The target is an ester cyclase from Geodermatophilaceae.

Target sequence: MTPEENVAAVRRLVDTCVNAHRADLLDDHVNADVRVHAATPGDSPETVGIEELRAAFRGLRTVLGDLHVTVDDVVAAGDRVVVRWTATGVHTGELAGVPATGRPVRWGGTDVYRLDDGRIAEWWRNDDQAGLLAQLTAVAPA

Starting antibody Fv, numbered sequentially along each chain: VH: QVQLVESGPGRVKPSQTLSLTCTVSGDPLDVLKYKWNWIRQPAGKELEWIGRIPDLFLKSYNPSLKSRVTISVDRSKNEFSLTLNSVTAADTAVYFCGREELYGRIAYWGQGTLVTVSS VL: AIQMTQSPSTLSASVGDRVTITCRASQDVESWLAWYQQKPGKAPKLLIYDASTLQSGVPTRFSGSGSGTEFTLTISSLQPDDFASYYCQQSYGYRTFGRGTKVEIK

Predicted structure:
Amino acid sequence: MTPEENVAAVRRLVDTCVNAHRADLLDDHVNADVRVHAATPGDSPETVGIEELRAAFRGLRTVLGDLHVTVDDVVAAGDRVVVRWTATGVHTGELAGVPATGRPVRWGGTDVYRLDDGRIAEWWRNDDQAGLLAQLTAVAPA
Amino acid sequence: QVQLVESGPGRVKPSQTLSLTCTVSGDPLDVLKYKWNWIRQPAGKELEWIGRIPDLFLKSYNPSLKSRVTISVDRSKNEFSLTLNSVTAADTAVYFCGREELYGRIAYWGQGTLVTVSS
Amino acid sequence: AIQMTQSPSTLSASVGDRVTITCRASQDVESWLAWYQQKPGKAPKLLIYDASTLQSGVPTRFSGSGSGTEFTLTISSLQPDDFASYYCQQSYGYRTFGRGTKVEIK
């Protein structure tokens, strides 16, 4: 697969599984044994497989209404794709003990993907979860 | 100093659901800074990792158990929990909760709680 | 799953002895390897992480070495408190532990 084909594969994952709410189609986009690294530096390389990733995508829907991910920038070389992205949504469900606030949230990250024959084999998530949690725990308006 | 304490029933009947809680004291249950693990050990046997919470959204489970396991968090109570469905005698073990720090190390463990699966 | 093979399963030693325990991974785990000590009826205690880094508060007679598939825990001069079981654990993938090495009084 060329770098351009790998970019297209990652864009299809975002468009289909995230923005079109089709986590049921993850099998077309990632390996069954996909390794997903949490955003924290120093974490071990393998933390997740496809079913846990599917559950994470579905879980996002239950806590963030109108979730949308915009691909801001893409760089590819070899079997690697790097995506800088922004996500927006509305805090509509409980997450990590924080009740829904109904407030808009905006956060982002830079993810690294390793492609294997058109499917994601490994995924390093570097999203700003601390920033997201801070928005979720902000003091409620008077 | 952070302490972890497991609690739950000491005995569960076969085919029922095992539910355990790990209460964290001395430090907040920070799911971004630390990874929260469950581990078990049958009597005289090797340790078996059950699963962990890598971040806000992800769960990571032992493939041999993942169809029966759920790990969840309650930040308001400073607790995290293990649910294991459809238990058998093979699930009899001492269950530990653990706080994982960077480089995959479990630096703090609860003292463990024995769960016996019997009729 | 990544299998961890420890050897020996049991080791008889005297106070003052140099003790070496080996752990082999079924695939390359880089340096994602920890060592734990466990006494009967107690939780494991972390000794070494990242293959060779000593956990804070652990005596310097403990050391770890290796990378990839072969790892060693060494106790340079065995003390009475060191008679226990020792486990390696990899965190490269889904965590797995070795079967343990019991260090007994000779």

Every structure and binding outcome here is computed rather than measured.

## Heavy-chain L32W

The interface after heavy-chain L32W is predicted to be far less stable. In CDR-H1, leucine lies against the target's Q129, A130 and L133, with a backbone hydrogen bond to T40. Tryptophan reaches A96 but gives up A130 and T40, the pose shifts, and heavy-chain D55 loses its hold on the target's Q129. The indole is probably too bulky for this spot.

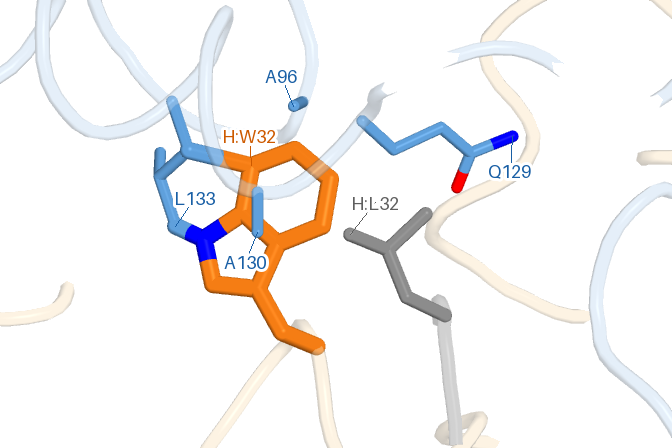
Heavy-chain L32W near the target's A96, Q129, A130 and L133, with the old side chain gray, the new one orange and target residues blue. Here and below, any dashes link polar atoms that lie close in one sampled model; only those that persist from model to model count as bonds in the text.

## Heavy-chain K35L

With heavy-chain K35L, the binder is predicted to grip far worse. This CDR-H1 lysine forms a hydrogen bond to the target's T40 and a salt bridge with D43, and a leucine side chain can do neither. The variant cannot be placed reliably, so its contacts are unknown, but that polar anchor seems important.

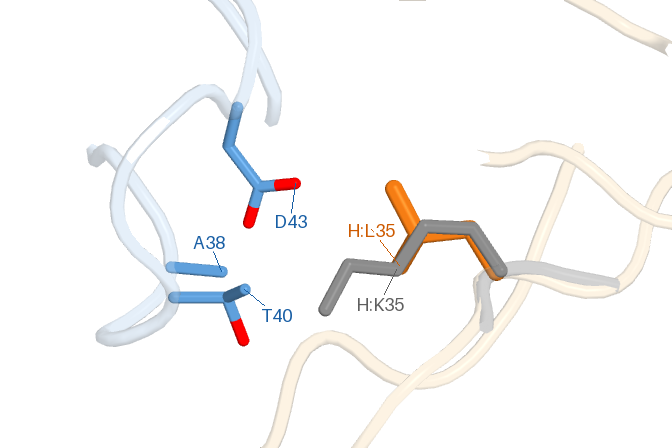
Heavy-chain K35L laid onto the earlier design's pose, with the target's A38, T40 and D43.

## Heavy-chain K59I

When heavy-chain K59I is introduced, predicted binding is essentially unchanged. The CDR-H2 lysine only grazes the target's V48 and E52, and isoleucine just brushes E52. A position this peripheral apparently has little to lose or gain, and the starting design remains the reference.

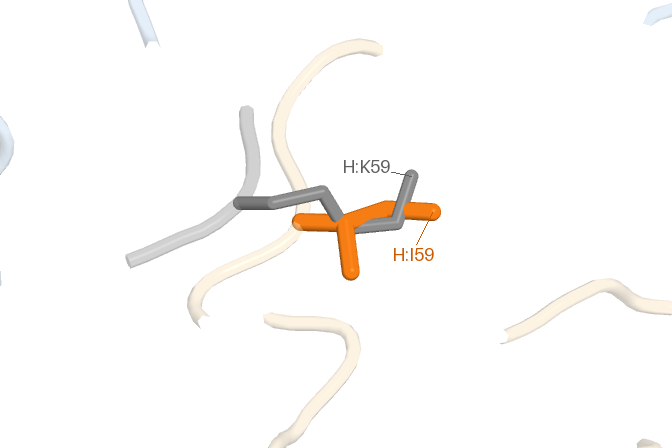
Heavy-chain K59I, with no target residue close enough to be drawn.

## Light-chain S91R

The modelled interface after light-chain S91R is about as stable as before. This CDR-L3 position keeps its backbone hydrogen bond to the target's S44, and arginine adds bonds to S44 and the G42 backbone. However, heavy-chain L102 comes away from the target's G42. Gains and losses may cancel, and the edit is not kept.

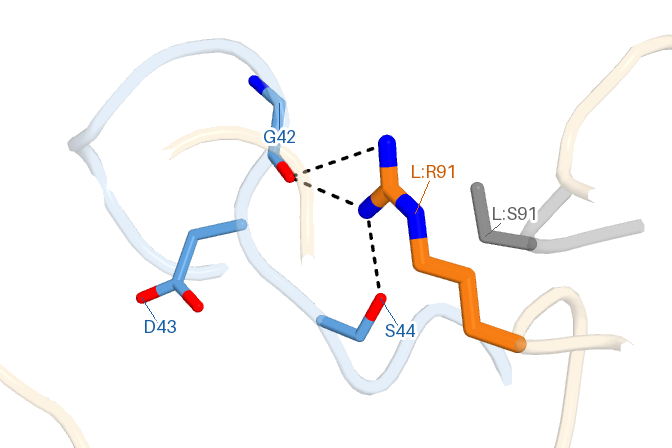
Light-chain S91R beside the target's G42, D43 and S44.

## Heavy-chain P54L

With heavy-chain P54L, the binder is expected to grip better, and this variant becomes the reference. The CDR-H2 proline only skims the target's A38, and leucine is similarly light against A38, T40 and V48. The clearer gains are in the framework, where heavy-chain V73 meets the target's A96, and heavy-chain R75 bonds backbone to backbone with A96 and reaches L133. Removing proline's constraint may let the loop settle differently.

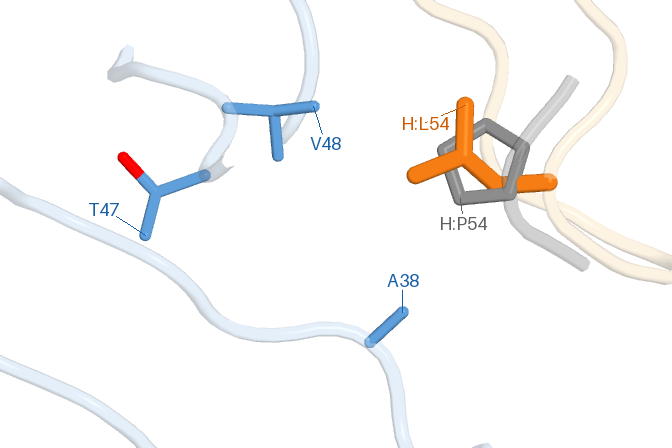
Heavy-chain P54L near the target's A38, T47 and V48.

## Heavy-chain L56S

Introducing heavy-chain L56S weakens predicted binding. In CDR-H2, leucine rests against the target's Q129 and hydrogen-bonds to it through the backbone, whereas serine merely grazes A96. Neighboring heavy-chain D55 also lets go of that glutamine. Although heavy-chain F57 finds new contacts, the leucine's nonpolar bulk appears to help seat this loop.

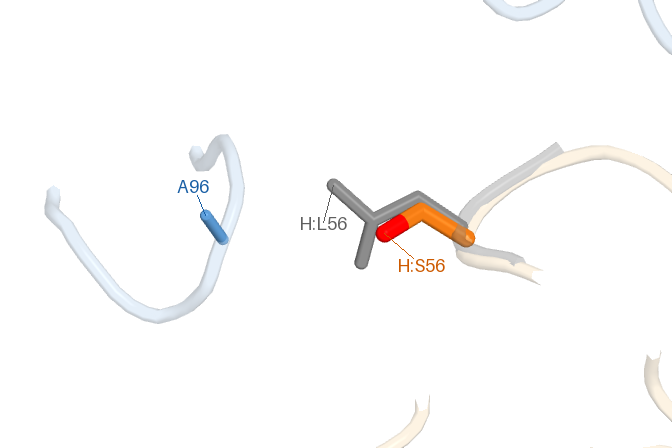
Heavy-chain L56S near the target's A96, with the old binder laid onto the new pose.

## Light-chain Y92D

The interface after light-chain Y92D is predicted to be more stable, and the edit joins P54L in the reference. The CDR-L3 tyrosine has only glancing contact with the target's P45 and E46. Aspartate engages the target's R35 through a salt bridge and a backbone hydrogen bond, plausibly the main benefit.

Light-chain Y94 also bonds to the target's D33, and heavy-chain S60 and Y61 regain the target's T47 and E52. The framework contacts that arrived with P54L disappear.

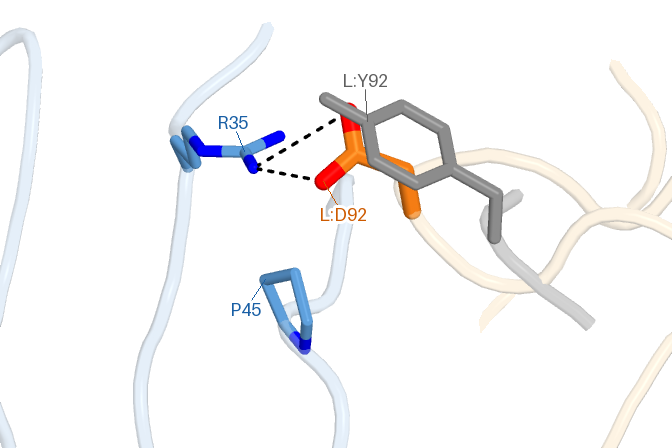
Light-chain Y92D with the target's R35 and P45.

## Heavy-chain F57N

With heavy-chain F57N, the modelled grip is worse. This CDR-H2 phenylalanine occupies a hydrophobic patch formed by the target's A56, G59, L60, L95 and L132. Asparagine hydrogen-bonds to the target's E94 and touches L95 and A96, leaving most of the patch behind. A small amide is probably a poor substitute for burying an aromatic ring among leucines.

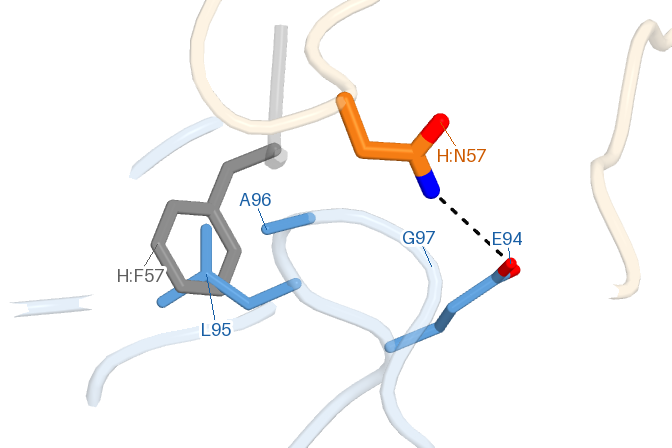
Heavy-chain F57N with the target's E94, L95, A96 and G97, the old binder laid onto the new pose.

## Light-chain S91E

When light-chain S91E enters the reference, predicted binding weakens. Serine here sits lightly against the target's S44 and P45. Glutamate hydrogen-bonds to S44 but brings negative charge close to the target's E46, while heavy-chain S60, Y61 and L102 lose contacts. Since arginine was tolerated in an earlier reference, charge seems a likelier problem than length.

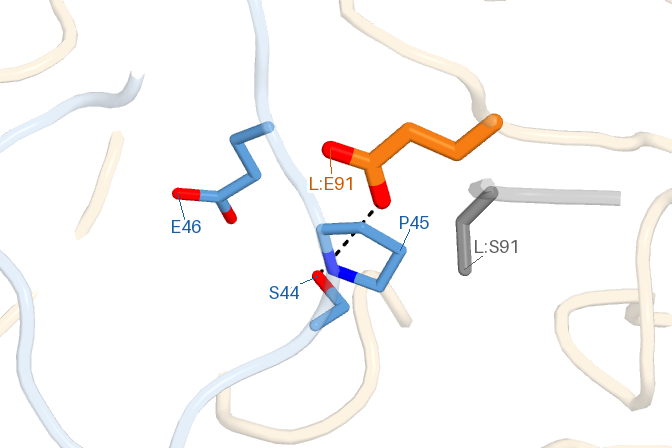
Light-chain S91E beside the target's S44, P45 and E46.

## Heavy-chain D55V

The computed interface after heavy-chain D55V is about as stable as before. The CDR-H2 aspartate forms a salt bridge with the target's R125 and a hydrogen bond to Q129, while valine simply leans against Q129. The pose shifts, and new interactions may compensate, including a salt bridge from heavy-chain K59 to the target's E94. The reference keeps aspartate.

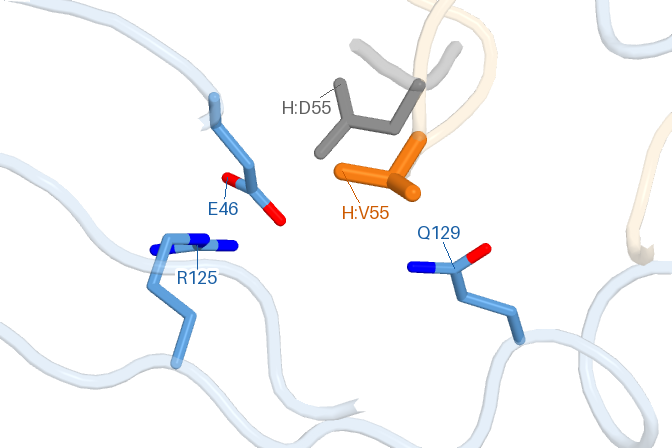
Heavy-chain D55V with the target's E46, R125 and Q129.

## Heavy-chain Y61K

With heavy-chain Y61K, the binder is predicted to grip better, so the edit is carried forward with P54L and Y92D. The CDR-H2 tyrosine lies against the target's E52. Lysine preserves that contact and adds a salt bridge, which likely suits an acidic partner better. Light-chain S91 and G93 also gain backbone hydrogen bonds to the target's S44 and P45, though light-chain D92 loses its backbone bond to the target's R35.

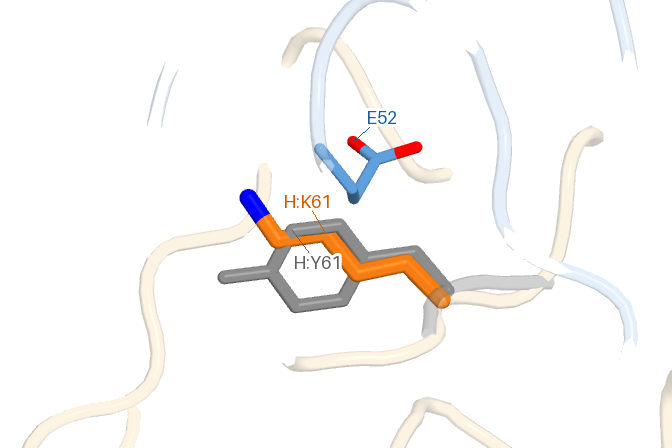
Heavy-chain Y61K beside the target's E52.

## Heavy-chain S60H

Introducing heavy-chain S60H greatly weakens predicted binding. The CDR-H2 serine hydrogen-bonds to the backbone of the target's T47, and histidine keeps such a bond while also contacting E46. The losses lie elsewhere: light-chain Y94 leaves the target's D33, and heavy-chain L58 exchanges the target's R125 for A56. The larger ring may be displacing its neighbors.

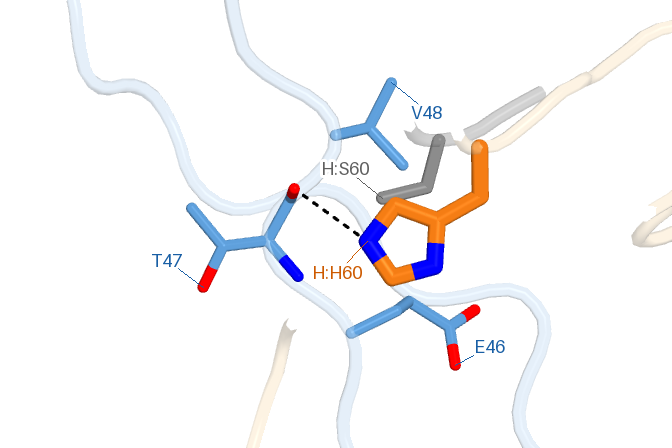
Heavy-chain S60H with the target's E46, T47 and V48.

## Light-chain Y94F

The interface after light-chain Y94F is predicted to be far less stable. This CDR-L3 tyrosine lies against the target's D33 and T47 and hydrogen-bonds to D33. Without the hydroxyl, only the T47 contact survives. In CDR-H3, heavy-chain L102 and Y103 lose packing around the target's G42, and heavy-chain E100 approaches the target's like-charged D43. The hydroxyl seems to help position more than its own loop.

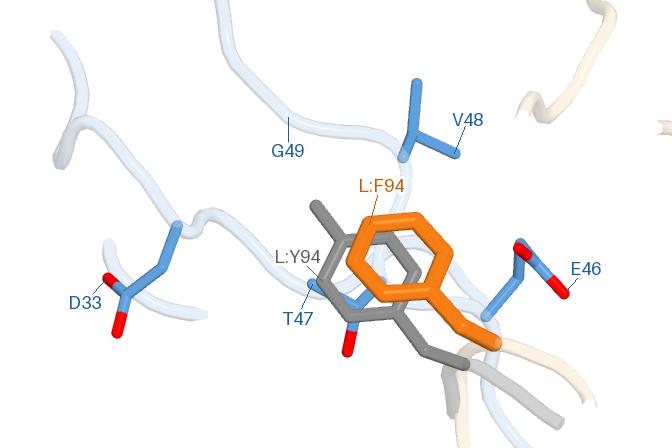
Light-chain Y94F with the target's D33, E46, T47, V48 and G49.

## Heavy-chain S60N

With heavy-chain S60N, the expected grip is far worse. Asparagine loses serine's hydrogen bond to the target's T47 backbone and only brushes that residue. Light-chain Y94 again leaves the target's D33, and light-chain R95 loses its bond to the target's P45 backbone. Histidine kept a T47 bond and also fared very poorly, so the shared problem is probably size.

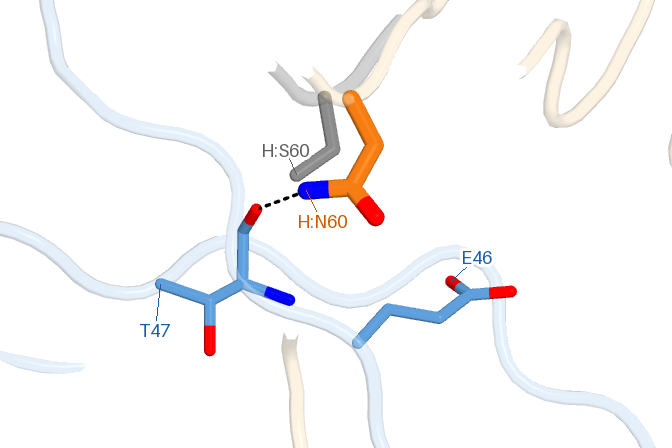
Heavy-chain S60N near the target's E46 and T47.

## Light-chain D92E

When light-chain D92E is introduced, modelled binding weakens. Both acids form a salt bridge with the target's R35, but with glutamate, light-chain G93 loses its backbone bond to the target's P45, and light-chain Y94 trades the target's D33 for the V48 backbone. The extra methylene may push CDR-L3 out of register.

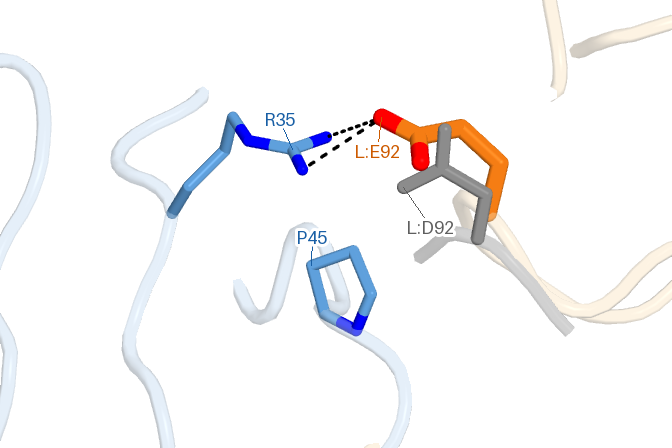
Light-chain D92E with the target's R35 and P45.

## Heavy-chain L56N

The computed interface after heavy-chain L56N is less stable. Asparagine hydrogen-bonds to the target's Q129, replacing leucine's packing and backbone bond there, and heavy-chain F57 slips off the target's L132. Asparagine is close to leucine in size, so together with the serine result this suggests that nonpolar character matters here.

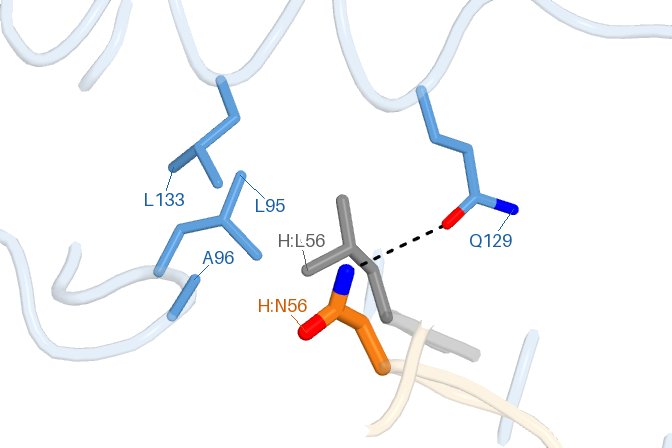
Heavy-chain L56N with the target's L95, A96, Q129 and L133.

## The resulting design

The best design carries heavy-chain P54L/Y61K and light-chain Y92D. It has a confidently modelled interface and is predicted to bind far better than the start.

Final sequence: VH: QVQLVESGPGRVKPSQTLSLTCTVSGDPLDVLKYKWNWIRQPAGKELEWIGRILDLFLKSKNPSLKSRVTISVDRSKNEFSLTLNSVTAADTAVYFCGREELYGRIAYWGQGTLVTVSS VL: AIQMTQSPSTLSASVGDRVTITCRASQDVESWLAWYQQKPGKAPKLLIYDASTLQSGVPTRFSGSGSGTEFTLTISSLQPDDFASYYCQQSDGYRTFGRGTKVEIK

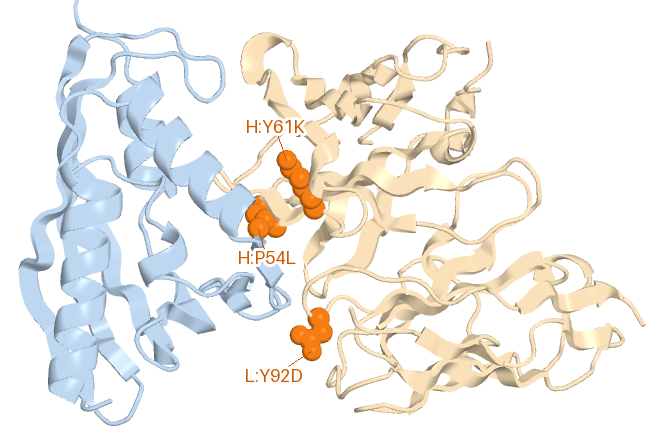
The whole final complex, with the target pale blue, the binder pale orange and side chains that differ from the start as orange spheres.

## What this target wants

The predictions favor nonpolar side chains against the target's helices: leucines at heavy-chain 32 and 56 beside the target's Q129, and phenylalanine at heavy-chain 57 among the target's L60, L95 and L132. Leucine is also preferred to proline at heavy-chain 54, where it ends up against the target's E46.

Elsewhere they favor complementary charges, with heavy-chain K35 facing the target's D43, heavy-chain K61 facing the target's E52, and a short acid, light-chain D92, facing the target's R35. Precise hydrogen bonding also appears important, from a small serine at heavy-chain 60 to the target's T47 backbone and from the light-chain Y94 hydroxyl to the target's D33. CDR-H3 and light-chain W32 cover the target's loop around G42, though neither was edited.

Heavy-chain 55 and 59 tolerate the substitutions tried. The predictions argue against extra bulk at heavy-chain 32 or 60, small or polar replacements at heavy-chain 56 or 57, an acid at light-chain 91, a longer acid at light-chain 92, and removing the heavy-chain K35 charge or the light-chain Y94 hydroxyl.